The starting design is a 123-residue nanobody set against a lettuce (Lactuca) target, the pentacotripeptide-repeat region of a PRORP domain-containing protein.

Target: MNSTGRMLPQIQHTNKTTYTYNTMIKTHLSNSNTNPQMALELYVKMKRNGINCDNYTYPFVLKACKMICGLWEGRQVHGEVMKAGFFDSDVFVRNGLIGMYFKCQQMSCSRILFDGFHGKDLVSWNLMLGGYAECRNMVEAQKLFDEMPERDVVSWSIMIDGN

Starting design: QVQLVESGGGLVQAGGSLRLSCAASGFTFSIRAMGWYRQAPGKEREFVAAIPVGSGSTYYADSVKGRFTISRDNAKNTVYLQMNSLKPEDTAVYYCAVVIKDSSGGGEYHAYWGQGTQVTVSS

Predicted complex (target, then binder):
Amino acid sequence: MNSTGRMLPQIQHTNKTTYTYNTMIKTHLSNSNTNPQMALELYVKMKRNGINCDNYTYPFVLKACKMICGLWEGRQVHGEVMKAGFFDSDVFVRNGLIGMYFKCQQMSCSRILFDGFHGKDLVSWNLMLGGYAECRNMVEAQKLFDEMPERDVVSWSIMIDGN
Amino acid sequence: QVQLVESGGGLVQAGGSLRLSCAASGFTFSIRAMGWYRQAPGKEREFVAAIPVGSGSTYYADSVKGRFTISRDNAKNTVYLQMNSLKPEDTAVYYCAVVIKDSSGGGEYHAYWGQGTQVTVSS
């Protein structure tokens, strides 16, 4: 089965302490006994101890926010991502924010984020497509589907299940 | 553990017919849309046909409309692809697929594939 998750970087690309925290956060989100609250507590501890978050930290933290429908927590992460410049530089961070907002029933925020950057990948498109389908807005889902530069099995499945 | 097992492939002359089957287990089949895809040598995997859960319309790639029919038997957890008027261009490995949304609250879509069945259409 192909994973849609993000692999942690090799140790030479990440501070060792940052890598350790990223690994602990990922572990709490990657098994059948997930604990998104603990993942968020680790993120808070990371910040309190002055440990730098990176482009591999934020997607996992945003996943935790999605799992608890934590809009307040997600907005805090959004602010940090923008300040640190990771929104513009990392598609996984952008996709994490898009996914967090639509899961927290903030579809308009997801759309604004989606429209506001270049370098969308298939995950970006499928996140928006799935968001519209979940909201039963198949008119917007169809428009988006027609605009996609390429489509995969997920794209087709979303449209077929939604109609 | 989602499992999809295709069967029914083989060698057939142009103009002939084959029926592919895909036996499914490890998920609630009757509430999931199912699809067929194919991959010809040197090409990317492409969409062939899909069947929704309920009374919705089946959908087909333009290259197979009128020749292929997708159907399902929920009692047997099986999806079928009836392939008629086969052409050499239909030669490919045919895959059955299902997409399931992660139930853990993360909301991610996961695609599950069978191992595929070879269809070879000789002229």

The binder sits on a largely hydrophobic helix. Its Tyr37 and Trp113 rest on target Val153, its Phe47 on target Trp156, and its Ala50 and Pro52 on target Ile160. In the binder's CDR3 loop, Val99 covers target Val153, Val154 and Ser157, Tyr109 lies against target Val154 and Ile158, and Lys101 forms a salt bridge with target Glu134. Numbering is sequential along each chain, with no antibody scheme. All structures and binding effects here are computed rather than measured, and may be mistaken.

How does Gly106Lys/Tyr112Ala affect the thermodynamic favourability of binding?

Prediction: It goes down sharply. In CDR3, Gly106 grazes target Lys66 and Met67, while binder Tyr112 has no steady partner. A new lysine might be repelled by Lys66, but the variant cannot be placed reliably, so the cause is uncertain. The starting design remains the running best.

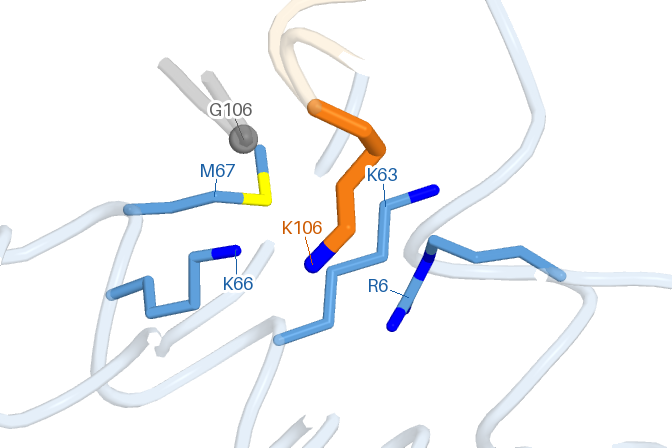
Gly106Lys with target Arg6, Lys63, Lys66 and Met67; the old side chain is gray, the new one orange and the target's residues blue. The close-ups each come from a single predicted structure, whose polar contacts are dashed; the text follows the consensus of the predictions, so the two can differ.

Is Ala33Gly/His110Tyr favourable or unfavourable for binding?

Prediction: Strongly favourable. In CDR1, Ala33 only brushes target Ile160 and Asp161, whereas Gly33 makes a backbone hydrogen bond to Asp161, perhaps because losing the methyl allows a closer approach. CDR3 position 110 trades a faint contact with target Thr4 for one with Asn2. Binder Tyr59 also gains a hydrogen bond to target Gln142 and packing against Met159. Both changes enter the running best.

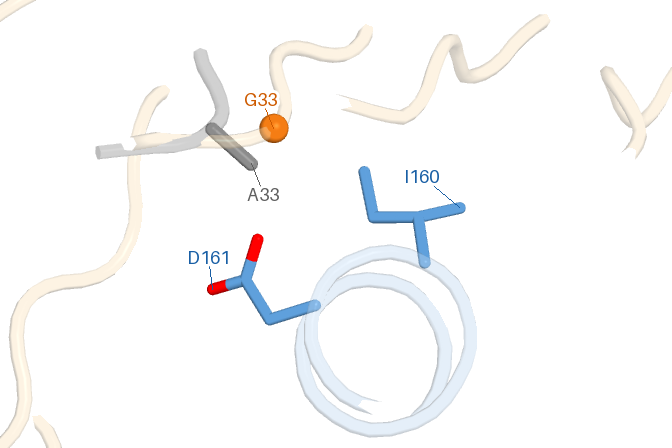
Ala33Gly with target Ile160 and Asp161.

Is Tyr59Phe/Gly105Tyr bad news for binding?

Prediction: Yes, binding suffers. In CDR2, Phe59 still meets target Trp156 and Ile160, but lacks the hydroxyl that bonds to Gln142 and also loses Met159. In CDR3, Gly105 skims target Met67, while Tyr105 leans on target Lys63, apparently without making up the loss.

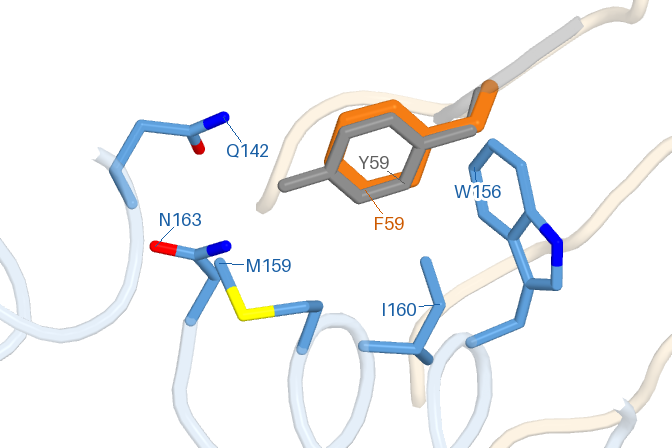
Tyr59Phe with target Gln142, Trp156, Met159 and Ile160.

Does Val53Gly/Glu108Asp/Tyr109Arg sacrifice binding strength?

Prediction: No, strength improves. CDR2's Val53 has no steady partner, but Gly53 bonds through its backbone to target Asp161. In CDR3, Glu108 lies against target Met7, whereas the shorter Asp108 forms salt bridges with target Lys63 and Lys66. Arg109 keeps the tyrosine's packing on target Val154 and Ile158, and adds a salt bridge to Glu134 and a hydrogen bond to the backbone of Asn163. Binder Trp113 gains target Met1, while binder Tyr59 loses target Gln142 and Met159. All three changes join the running best and share the credit.

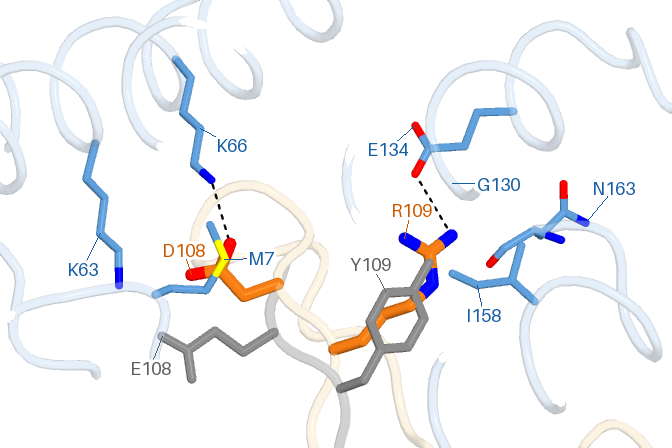
Tyr109Arg and Glu108Asp with target Lys63, Lys66, Glu134, Ile158 and Asn163.

Is Tyr59Ile/Lys101Asn/Asp108Tyr expected to enhance or reduce affinity?

Prediction: It is expected to reduce it greatly. Ile59 retains contact with target Trp156 and Ile160, but the uncharged Asn101 and Tyr108 give up their salt bridges to target Glu134, Lys63 and Lys66. The binder shifts, losing its Gly53 hydrogen bond and Trp113's contact with target Met1. The missing charge pairs are a plausible cause.

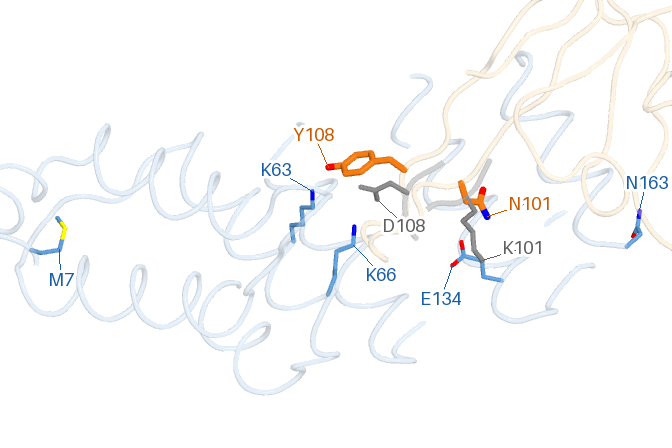
Asp108Tyr and Lys101Asn with target Lys63, Lys66 and Glu134.

What does Ser104Ala/Asp108Leu/Tyr112Asp do to binding?

Prediction: It erodes binding severely. In CDR3, Ser104 and Tyr112 only graze target Met67 and Met1 respectively, while Asp108 pairs with two target lysines, which leucine cannot do. That loss may matter most, but no dependable pose emerges to show it.

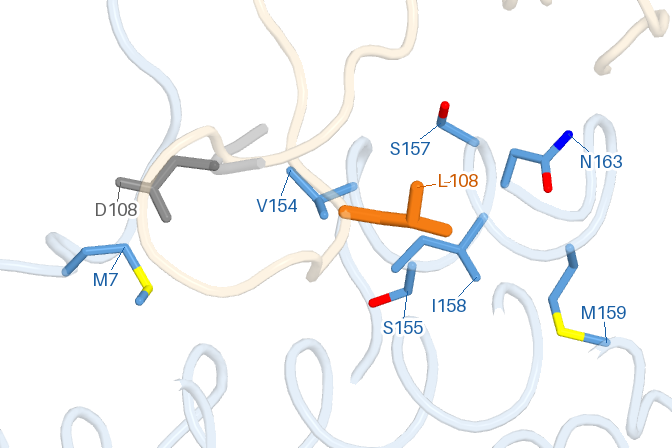
Asp108Leu, laid onto the earlier design's pose, with target Met7, Val154, Ile158 and Asn163.

What happens to the thermodynamic favourability of binding with Arg109Lys/Ala111Leu/Tyr112Arg?

Prediction: It drops steeply. Lysine keeps Arg109's charge but lacks its branched tip, which may be needed to reach both target Glu134 and Asn163. Binder Ala111 and Tyr112 lightly touch the target's N-terminus, where added bulk or charge might fit poorly. The variant's placement is too uncertain to separate these ideas.

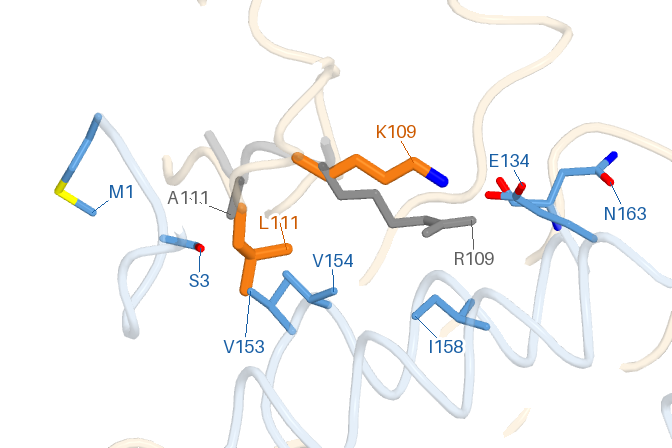
Arg109Lys and Ala111Leu, laid onto the earlier design's pose, with target Met1, Glu134, Val153 and Asn163.

Would Arg32Asn/Arg109Tyr be favourable or unfavourable for binding?

Prediction: Unfavourable. CDR1 position 32 brushes target Asp161 either way. The restored Tyr109 covers target Val154 and Ile158 but loses Glu134 and Asn163. The binder's Asp108 salt bridges and Trp113's contact with target Met1 also vanish, suggesting that arginine helps position the loop.

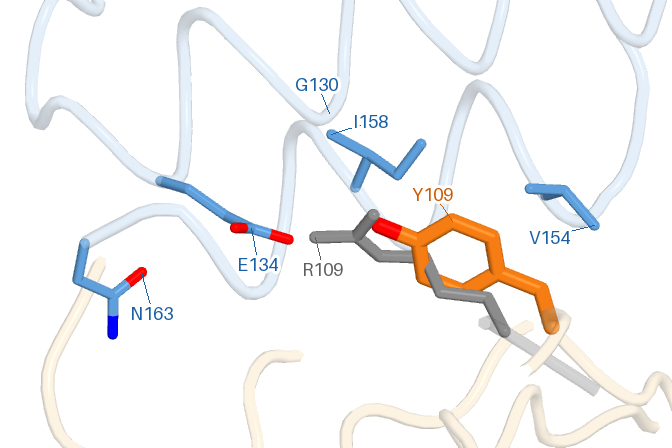
Arg109Tyr with target Glu134, Val154, Ile158 and Asn163.

Is Gly33Ala/Gly53Ala/Lys101Arg bad news for binding?

Prediction: Yes, binding weakens. Both backbone hydrogen bonds to target Asp161 disappear: Ala33 settles against target Ile160, and Ala53 finds no steady partner. Arg101, like the lysine, pairs with target Glu134 and sits near the like-charged target Lys103, so the added methyls seem the likelier cause.

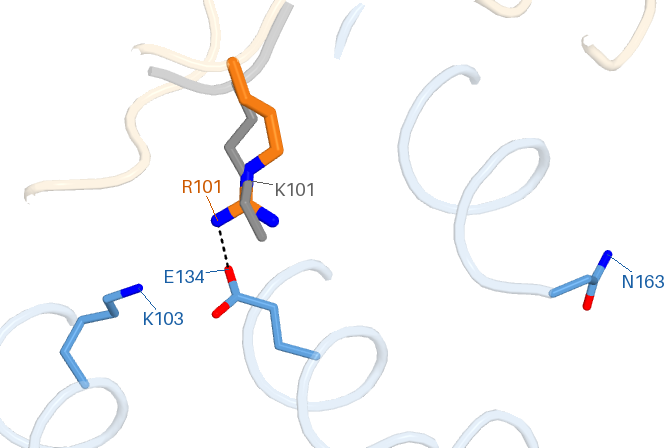
Lys101Arg with target Lys103, Glu134 and Asn163.

Does Gly53Ser/Ser104Thr/Gly106Tyr sacrifice binding strength?

Prediction: Yes, strength is sacrificed. Ser53 loses the backbone bond to target Asp161, and Thr104 loses a faint contact with target Met67. Tyr106 turns the glycine's light touches into a backbone hydrogen bond to target Lys66 and packing against Met67. However, binder Asp108 loses both salt bridges and Trp113 leaves target Met1, so the losses appear to outweigh the gains.

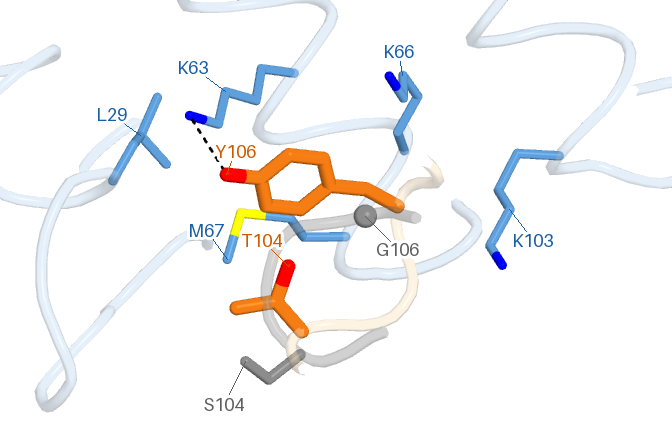
Gly106Tyr and Ser104Thr with target Lys63, Lys66, Met67 and Lys103.

Should Ala50Tyr/Gly107Gln/Arg109Ser be expected to enhance or reduce affinity?

Prediction: A large reduction is expected. CDR2's Ala50 fits against target Ile160, where tyrosine may be too bulky, and CDR3's Gly107 skims target Lys103. Serine cannot reproduce Arg109's reach or salt bridge. These remain guesses, as the variant has no trustworthy pose.

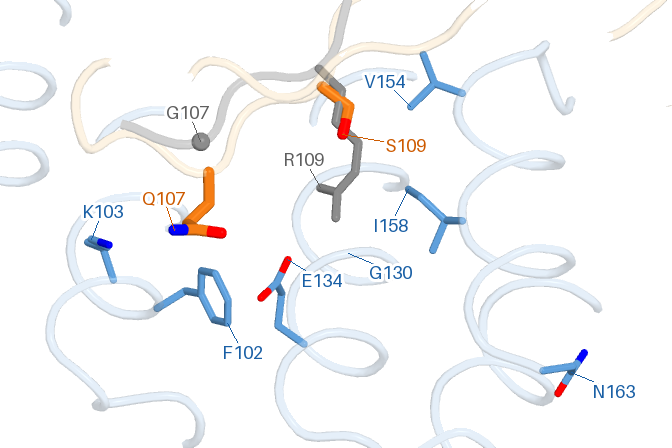
Arg109Ser and Gly107Gln, laid onto the earlier design's pose, with target Lys103, Glu134, Ile158 and Asn163.

Briefly, how does Tyr59Val/Tyr112Met change binding?

Prediction: It erodes binding. The smaller Val59 keeps target Ile160 but no longer reaches Trp156, and Met112 loses a light touch on target Met1. Binder Ala111 gains packing against target Val153, while binder Asp108 loses target Lys63. Poorer coverage of Trp156 may contribute, though neither change is tested alone.

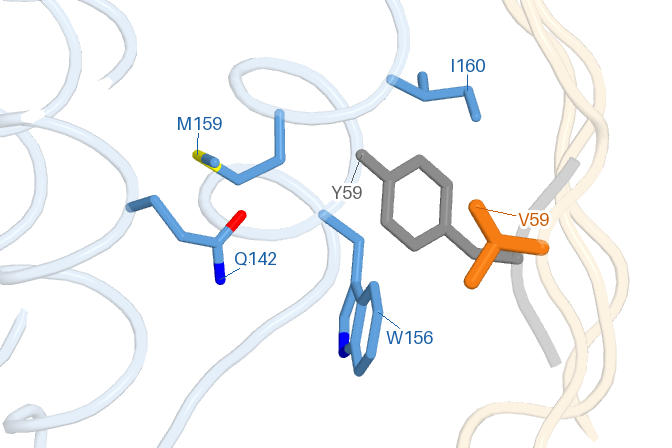
Tyr59Val with target Gln142, Trp156, Met159 and Ile160.

How is the thermodynamic favourability of binding affected by Gly53Ser/Asp108Gly?

Prediction: It goes down a long way. Ser53 merely grazes target Asp161, without the glycine's hydrogen bond, and Gly108 has no charge to offer target Lys63 and Lys66. Binder Trp113 loses target Met1. Binder Lys101 is no longer close to target Lys103, but any relief from repulsion seems small beside losing two polar anchors.

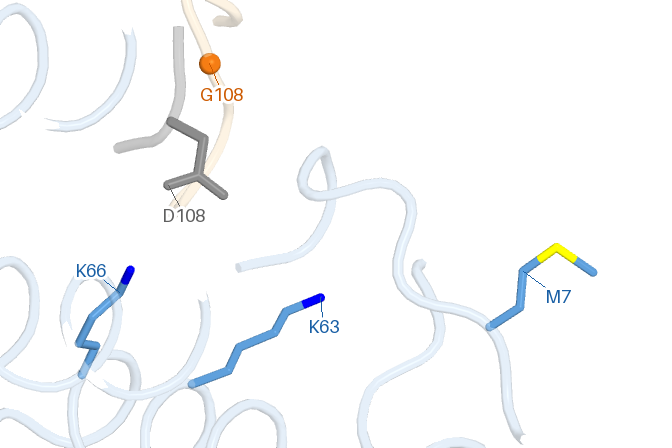
Asp108Gly with target Mets7, Lys63 and Lys66.

Is Ser30Arg/Gly33Asn/Gly105Arg favourable or unfavourable for binding?

Prediction: Strongly unfavourable. CDR1 position 30 makes no steady contact before or after. Asn33 still hydrogen-bonds to target Asp161 and adds packing against Ile160, but binder Gly53 loses its own bond, possibly through crowding. Arg105 keeps the glycine's faint contacts with target Lys63 and Met67 and brushes target residues 30 to 32; its charge may be unwelcome beside Lys63.

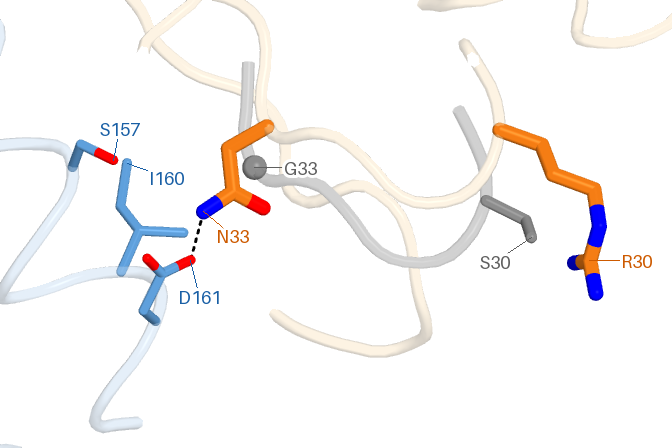
Gly33Asn and Ser30Arg with target Ser157, Ile160 and Asp161.

Is Gly105Glu/Asp108Ser bad news for binding?

Prediction: Yes, binding suffers badly. Ser108 abandons the salt bridges to target Lys63 and Lys66 and only grazes Met1 and Asn2. Glu105 loses even the glycine's light contacts, so an acid there apparently cannot stand in for Asp108. The binder shifts, parting its Trp113 from target Met1 and its Lys101 from target Lys103.

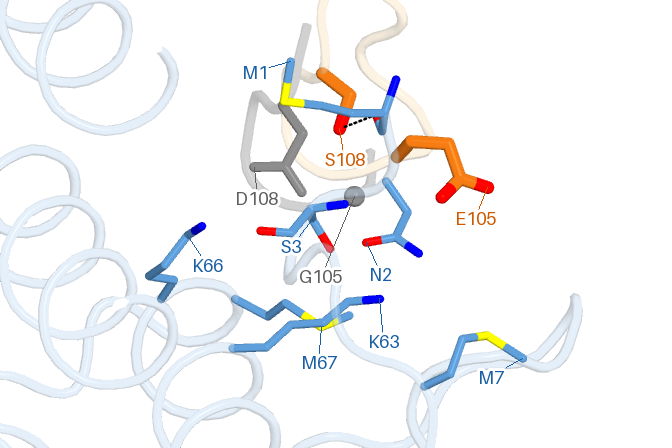
Asp108Ser and Gly105Glu with target Met1, Asn2, Lys63, Lys66 and Met67.

The best design overall carries Ala33Gly/Val53Gly/Glu108Asp/Tyr109Arg/His110Tyr. It is predicted to bind far better than the starting design, with moderate confidence in the modelled interface.

Final design: QVQLVESGGGLVQAGGSLRLSCAASGFTFSIRGMGWYRQAPGKEREFVAAIPGGSGSTYYADSVKGRFTISRDNAKNTVYLQMNSLKPEDTAVYYCAVVIKDSSGGGDRYAYWGQGTQVTVSS

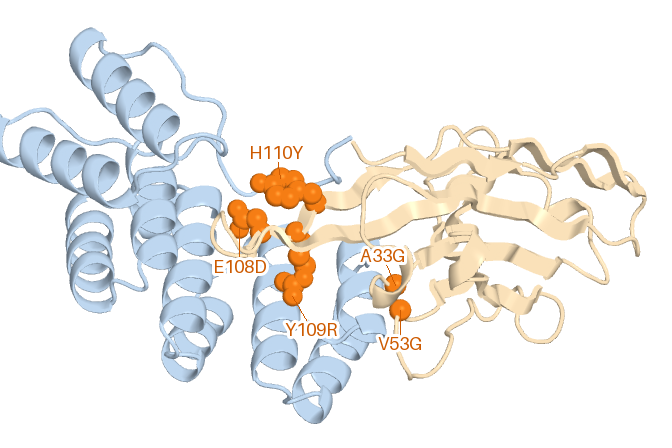
The final complex, with the target pale blue, the binder pale orange and the side chains that differ from the start as orange spheres.

What does this target want from a binder?

The predictions favour a hydrophobic core with polar anchors around it. Binder Tyr37, Phe47, Ala50, Pro52, Tyr59, Val99 and Trp113 cover the target helix from Val153 to Ile160, and binder Tyr110 rests on target Asn2. Glycines at binder positions 33 and 53 offer their backbones to target Asp161. In CDR3, the short acid Asp108 pairs with target Lys63 and Lys66, while Lys101 and Arg109 meet target Glu134, the arginine also lying along the helix.

The predictions argue against side chains at binder positions 33 and 53, removing the charge at 101 or 108, and replacing Arg109 or Tyr59. Variants with larger residues at the binder's glycines 105 to 107 also fare worse, even when they add contacts. Since every trial combines changes, these preferences are inferred from recurring patterns.